The target is the prophage maintenance system killer protein from Legionella.

Target sequence: MSDIEFLSAEQVCDIQKVTLSMAPSSNIGLIEGAVNRIINEYLYNGTSDIFELAALYLIAIAKAHAFPDANKRTAYQAALMFLDLNGIFISESDSLIEITVKAAKGTTNIQEIVKVLKHNTEQMD

Starting nanobody, numbered sequentially along the chain: QVQLVESGGALVQPGGSLRLSCAASGFTRPILIVRWYRQAPGKEREWVAGMLVRSDITSYEDSVKGRFTISRDDARNTVYLQMNSLKPEDTAVYYCNVWSRDDYWGQGTQVTVSS

Structure prediction before any mutation:
């Protein structure tokens, strides 16, 4: 089963446009690079767990330099929207904000982010 | 089968108000992003307002902030753009766009602000 729906760079830019005040033009090339690396992890490196892929969106966007002032809000919104697109809805929470700050600083990893995402899913059941 | 139908465009005097509607039907997947665009004659289509539906986060182009409000009525599956304090430069065809796995566009509704 490999019918995972991915967010494109265009959809990530759309999320970013809404999470920020009107900002200068987006650097879509950097966002395209980030999205392509996530898709390549799925296609070539065996990363097929939906929560791991969501964590990759969160990390890639939180550390991207395209829009450094608000990348964190864009990052967790992209992760949540990726999950929602694939049938898993979770809402914002303080733990998601906190783990996104850590991701932007480079002080967390995929496994910790996956734990946070799964925990928020379980609390909503 | 998927349809977006805009309505509410009219001729109005400067300082007036209009409410645009975008009625969505036929969607089998959740609507995740909603946007309003506008296009004046001879110009490129420009983004006006956007909403992340599940998070209820909204944002606006600078020239319309404080005058325009995007909103949604879940019961009617309809998106709105409330436009207050209208100016002649707001004259354009307004388009509703939604993203639900794919992008969908409405046909547009004409807003004319003129004395």

All structures and binding effects here are predictions, not measurements, and they could be mistaken.

Step 1 is I57N in the binder's CDR2, where Ile57 rests against the target's Val18, Arg73 and Gln77. Here's my read on I57N: probably a loss in affinity. The variant cannot be placed reliably on the target, perhaps because a polar amide is a poor substitute for a hydrocarbon side chain here. The starting design remains the running best.

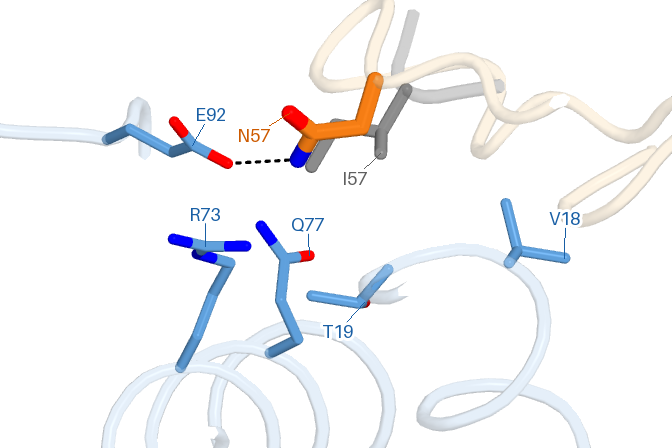
I57N near the target's Val18, Arg73 and Gln77, with the old side chain gray, the new one orange and target residues blue. Each close-up shows one of several predicted models, with close polar atoms joined by dashes; only those that persist from model to model count as bonds in the text.

Step 2 makes S59V in CDR2, where the small serine touches the target's Val18. When S59V is introduced, the predicted complex is much weaker, and no dependable binding arrangement emerges. Valine might seem a natural partner for another valine, but there may be no room for its branched side chain. Ser59 stays.

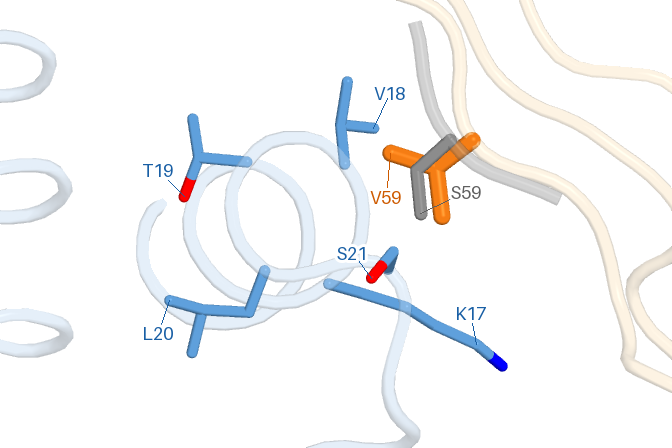
S59V beside the target's Lys17, Val18 and Ser21.

Step 3 tries R35N in CDR1. Arg35 lies against the target's Asp14 and forms a salt bridge with it. In our computational screen, R35N is predicted to leave binding about unchanged. Asn35 hydrogen-bonds to Asp14, and the binder's Tyr37 gains a hydrogen bond to the target's Lys17, while some hydrophobic contacts shift. These exchanges may offset the lost charge pair. The running best keeps Arg35.

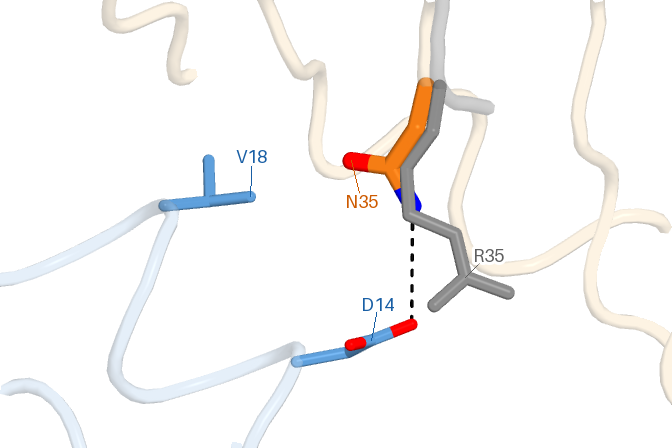
R35N with the target's Asp14 and Val18.

Step 4 combines R35Y with T58S. Arg35 pairs with the target's Asp14, while Thr58 in CDR2 only grazes the target's Val18. Following these edits, the target is expected to be bound worse than by the running best. Tyr35 touches and hydrogen-bonds to Asp14, and Ser58 remains marginal, but the binder's Ile57 loses Val18. That contact also disappears with R35N, so it is no sufficient explanation. Neither edit can be singled out, and both are dropped.

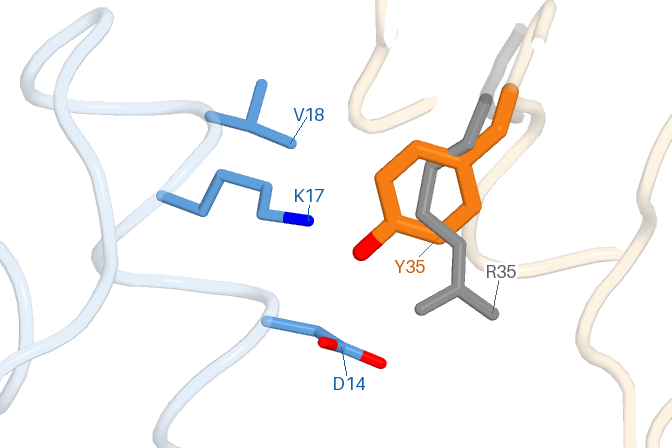
R35Y among the target's Asp14, Lys17 and Val18.

Step 5 is R101K in CDR3. Arg101 forms a salt bridge with the target's Glu5 and also touches its Leu85. The model suggests that R101K leaves affinity higher than before. Lys101 keeps the salt bridge and gives up Leu85. A slimmer cation may sit more comfortably beside Glu5, though the contacts alone do not explain the gain. This variant becomes the running best.

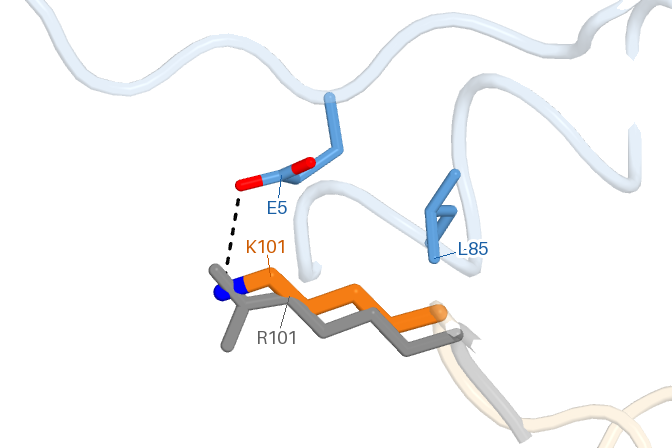
R101K with the target's Glu5 and Leu85.

Step 6 makes L52I in CDR2, where leucine nestles among the target's Ile15, Val18 and Gln77. The short version for L52I: likely no change in binding. Ile52 trades Ile15 for Met81, and the binder's Arg54 gains contact with the target's Leu80 and a hydrogen bond to its Ile90 backbone. This largely hydrophobic patch seems to accept either isomer. Leu52 is retained.

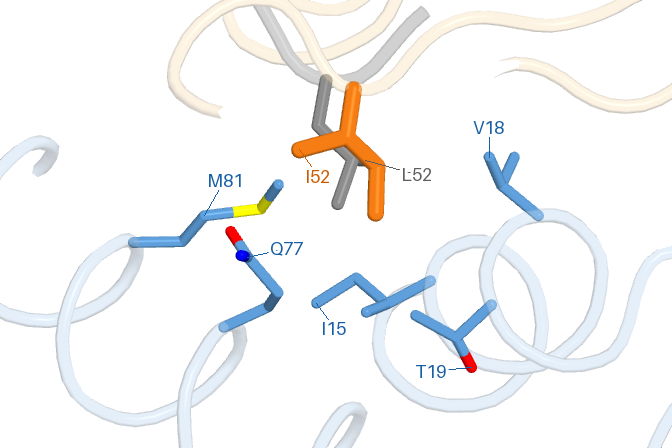
L52I amid the target's Ile15, Val18, Gln77 and Met81.

Step 7 pairs L32I with S59L. Leu32 in CDR1 covers the target's Met81, Asp84 and Leu85, and Ser59 touches its Val18. Here's my read on the pair: probably a large loss in affinity. The modelling finds no trustworthy placement. Crowding at position 59 would agree with step 2, but L32I could also contribute. Neither edit is kept.

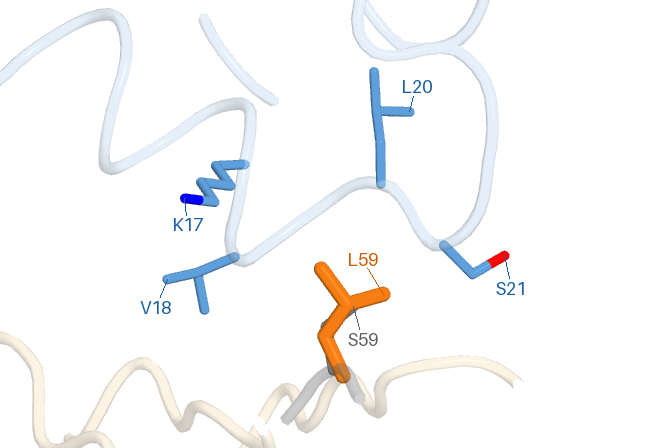
S59L near the target's Lys17, Val18 and Ser21.

Step 8 brings together S59I and K101H. Ser59 meets the target's Val18, and Lys101 bridges to its Glu5. When these edits are introduced, the modelled complex is much weaker, with no convincing fit. Isoleucine again adds bulk at position 59, while histidine is shorter than lysine and mostly uncharged at neutral pH. Either could be responsible, and the running best stands.

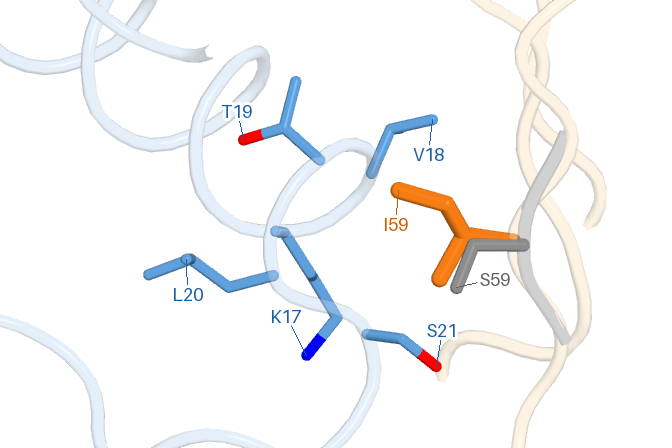
S59I laid onto the earlier design's pose, near the target's Lys17, Val18 and Ser21.

Step 9 tries I33V in CDR1, where isoleucine touches the target's Met81. In our computational screen, I33V is predicted to weaken binding greatly. The variant's position on the target is too uncertain to read contacts from. Valine is only one carbon smaller, which suggests that a close fit matters here. Ile33 stays.

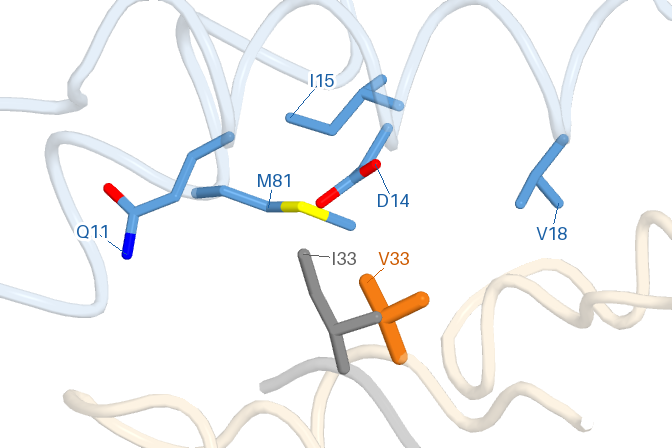
I33V with the target's Asp14, Ile15 and Met81.

Step 10 is S59G, at the serine that touches the target's Val18. Following S59G, the target is predicted to be bound better than by the running best. Gly59 only brushes Val18 and Ser21, but the backbone of the binder's Tyr60 now hydrogen-bonds to the target's Ser21. Removing the side chain probably lets the main chain approach, which also fits the setbacks in every variant with a larger residue here. S59G joins R101K in the running best.

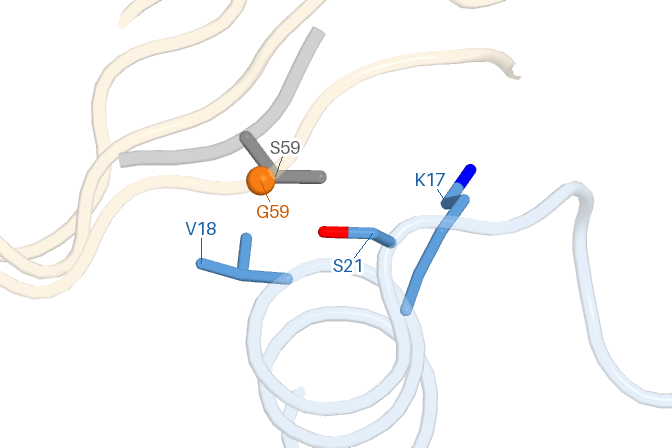
S59G beside the target's Lys17, Val18 and Ser21.

Step 11 makes D56G in CDR2, where aspartate has no lasting contact with the target. The model suggests that D56G leaves affinity about where it was. Glycine makes no persistent contact either, so this position probably contributes little to the interface. Asp56 remains.

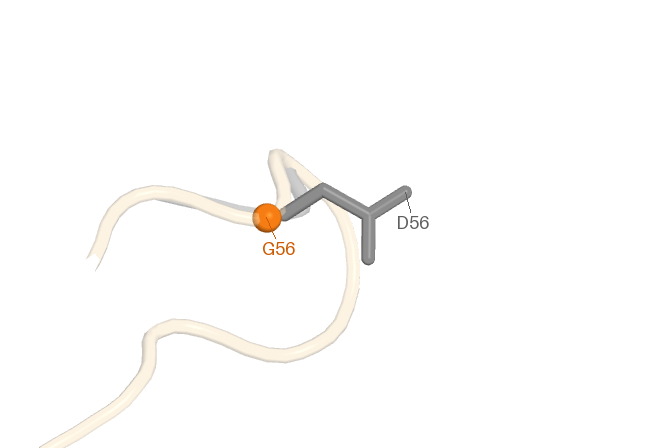
D56G, with no target residue close enough to draw.

Step 12 returns to I33V, now alongside Gly59, with Ile33 still against the target's Met81. The short version for I33V: likely worse binding. This time the complex can be modelled, and Val33 still reaches Met81. The contacts therefore do not explain the loss, though a shorter side chain may fill the space less snugly. The edit is again set aside.

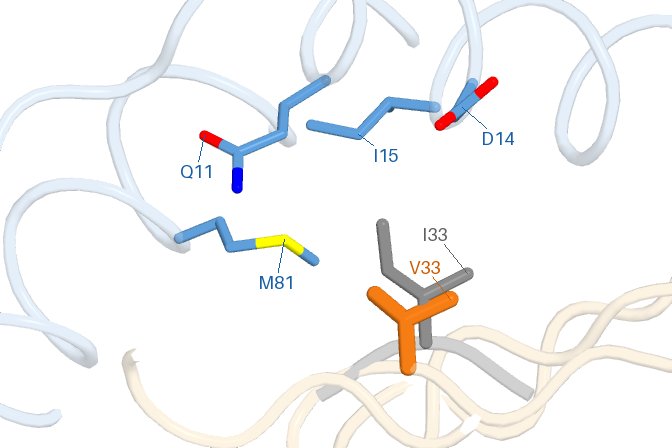
I33V near the target's Gln11, Asp14, Ile15 and Met81.

Step 13 tries R54E in CDR2. Arg54 leans on the target's Asp84 and Phe89, forming a salt bridge with the aspartate. Here's my read on R54E: probably a large loss in affinity. Glu54 keeps the Phe89 contact but puts a negative charge next to Asp84. Turning attraction into repulsion is the likely cause, and Arg54 is kept.

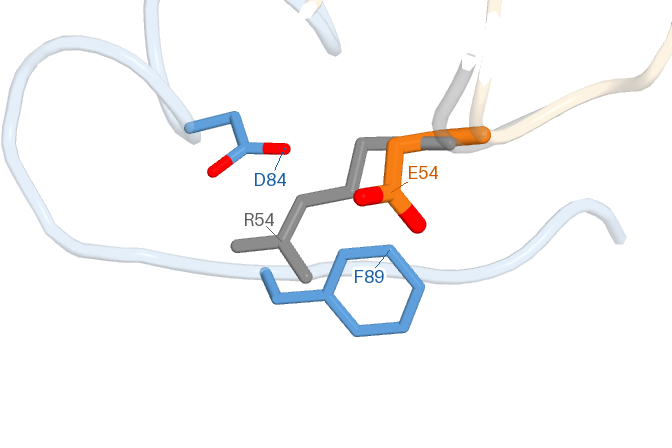
R54E with the target's Asp84 and Phe89.

Step 14 combines R29F with W99V. Arg29 in CDR1 forms a salt bridge with the target's Glu5, and Trp99 in CDR3 spans its Leu7, Gln11, Met81 and Leu85. When both edits are introduced, the predicted complex is tighter. Phe29 rests against Glu5, and Val99 touches only Gln11.

Elsewhere, the binder's Ile33 shifts from the target's Met81 to Asp14 and Ile15, and Pro30 reaches the target's Asp84. The binder's Arg54 loses some close contact with Asp84, and Ser55 loses its hydrogen bond to the target's Gln77. Removing the bulky tryptophan may let the binder settle differently, but the two edits' effects cannot be separated. Both enter the running best.

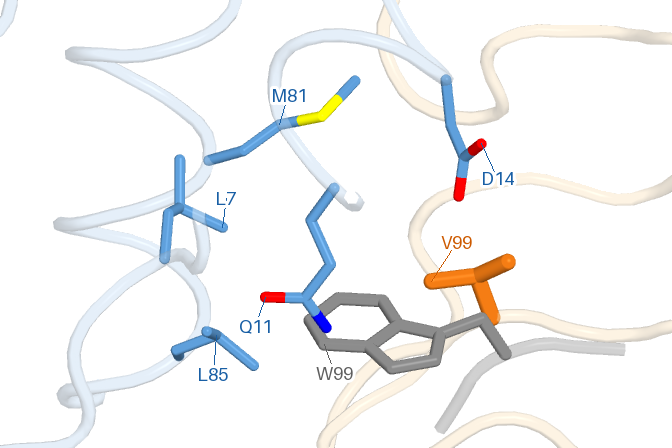
W99V among the target's Leu7, Gln11, Met81 and Leu85.

Step 15 revisits L52I, with Leu52 now touching the target's Ile15, Val18, Gln77 and Met81. In our computational screen, L52I is predicted to make little difference to binding. Ile52 keeps the same partners, the binder's Ile33 regains Met81, and its Ser55 hydrogen-bonds to the target's Gln77 and Glu92. Extra contacts evidently need not bring a predicted gain. Leu52 stays.

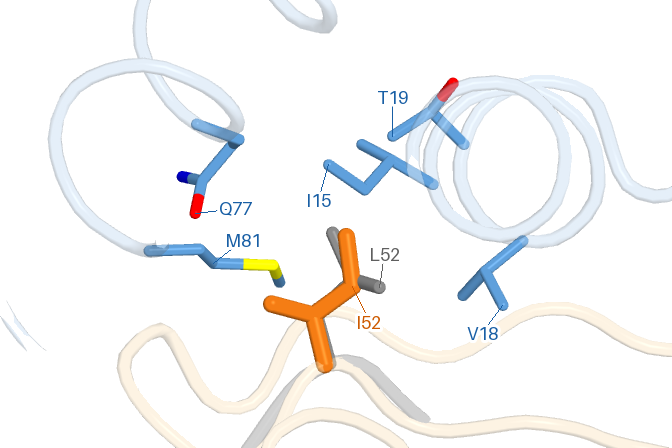
L52I with the target's Ile15, Val18, Gln77 and Met81.

Step 16 pairs P30L with R35M in CDR1. Pro30 touches the target's Asp84, and Arg35 bridges to its Asp14. Following these edits, the target is expected to be bound about as well as by the running best. Leu30 keeps Asp84, while Met35 lies against Asp14 and Val18. The binder gains contacts with the target's Lys17 and Gln77 but loses some with Glu5 and Gln11, and these changes may cancel. Neither edit is carried forward.

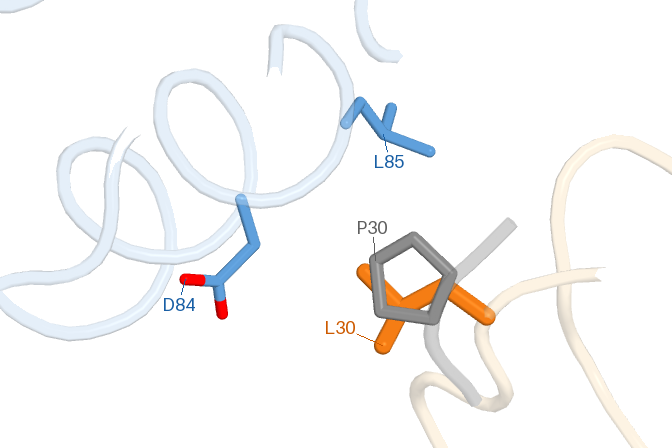
P30L beside the target's Asp84 and Leu85.

Step 17 is I33L, with Ile33 now against the target's Asp14 and Ile15. The model suggests that I33L leaves affinity lower than before. Leu33 keeps Asp14 but loses Ile15, and the binder's framework Trp47 loses the target's Ser21. Taken with the valine results, this suggests that both the size and the branching of isoleucine matter. Ile33 is retained.

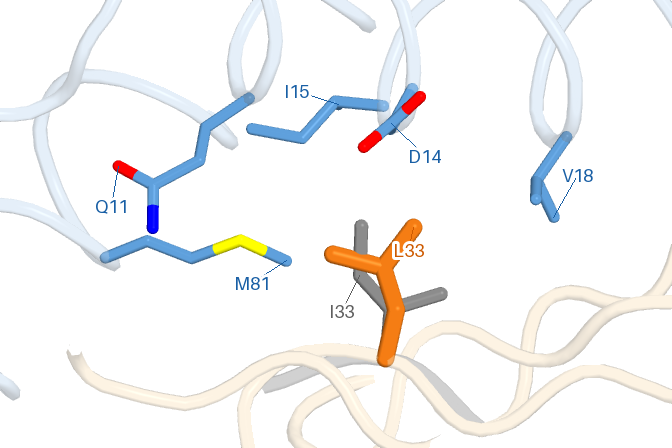
I33L near the target's Asp14, Ile15 and Met81.

The best design overall comes from step 14 and carries R29F, S59G, W99V and R101K. It is predicted to bind far better than the starting nanobody, with a confidently modelled interface.

Final sequence: QVQLVESGGALVQPGGSLRLSCAASGFTFPILIVRWYRQAPGKEREWVAGMLVRSDITGYEDSVKGRFTISRDDARNTVYLQMNSLKPEDTAVYYCNVVSKDDYWGQGTQVTVSS

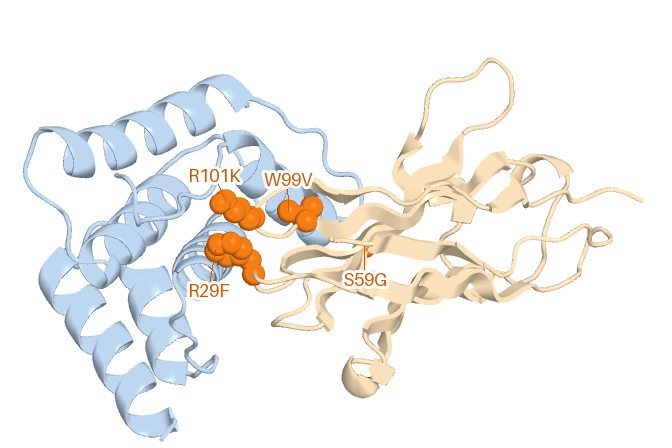
The whole final complex, with the target pale blue, the binder pale orange and side chains that differ from the start as orange spheres.

For this target, the predictions favor aliphatic side chains against its helices. The binder's Leu32 covers the target's Met81 and Leu85, Ile33 meets Asp14 and Ile15, Leu52 sits among Ile15, Val18, Gln77 and Met81, and Ile57 lies against Arg73. Position 52 accepts leucine or isoleucine, whereas position 33 prefers isoleucine to valine or leucine.

The predictions also favor positive charges facing the target's Asp84 and Glu5, supplied by the binder's Arg54 and Lys101. The binder's Arg35 pairs with the target's Asp14, but that salt bridge appears replaceable. Glycine is favored at binder position 59, and Phe29 with Val99 is supported only as a pair. The things to avoid in the binder are added bulk at 59, a negative charge at 54, a polar amide at 57 and even conservative swaps at 33.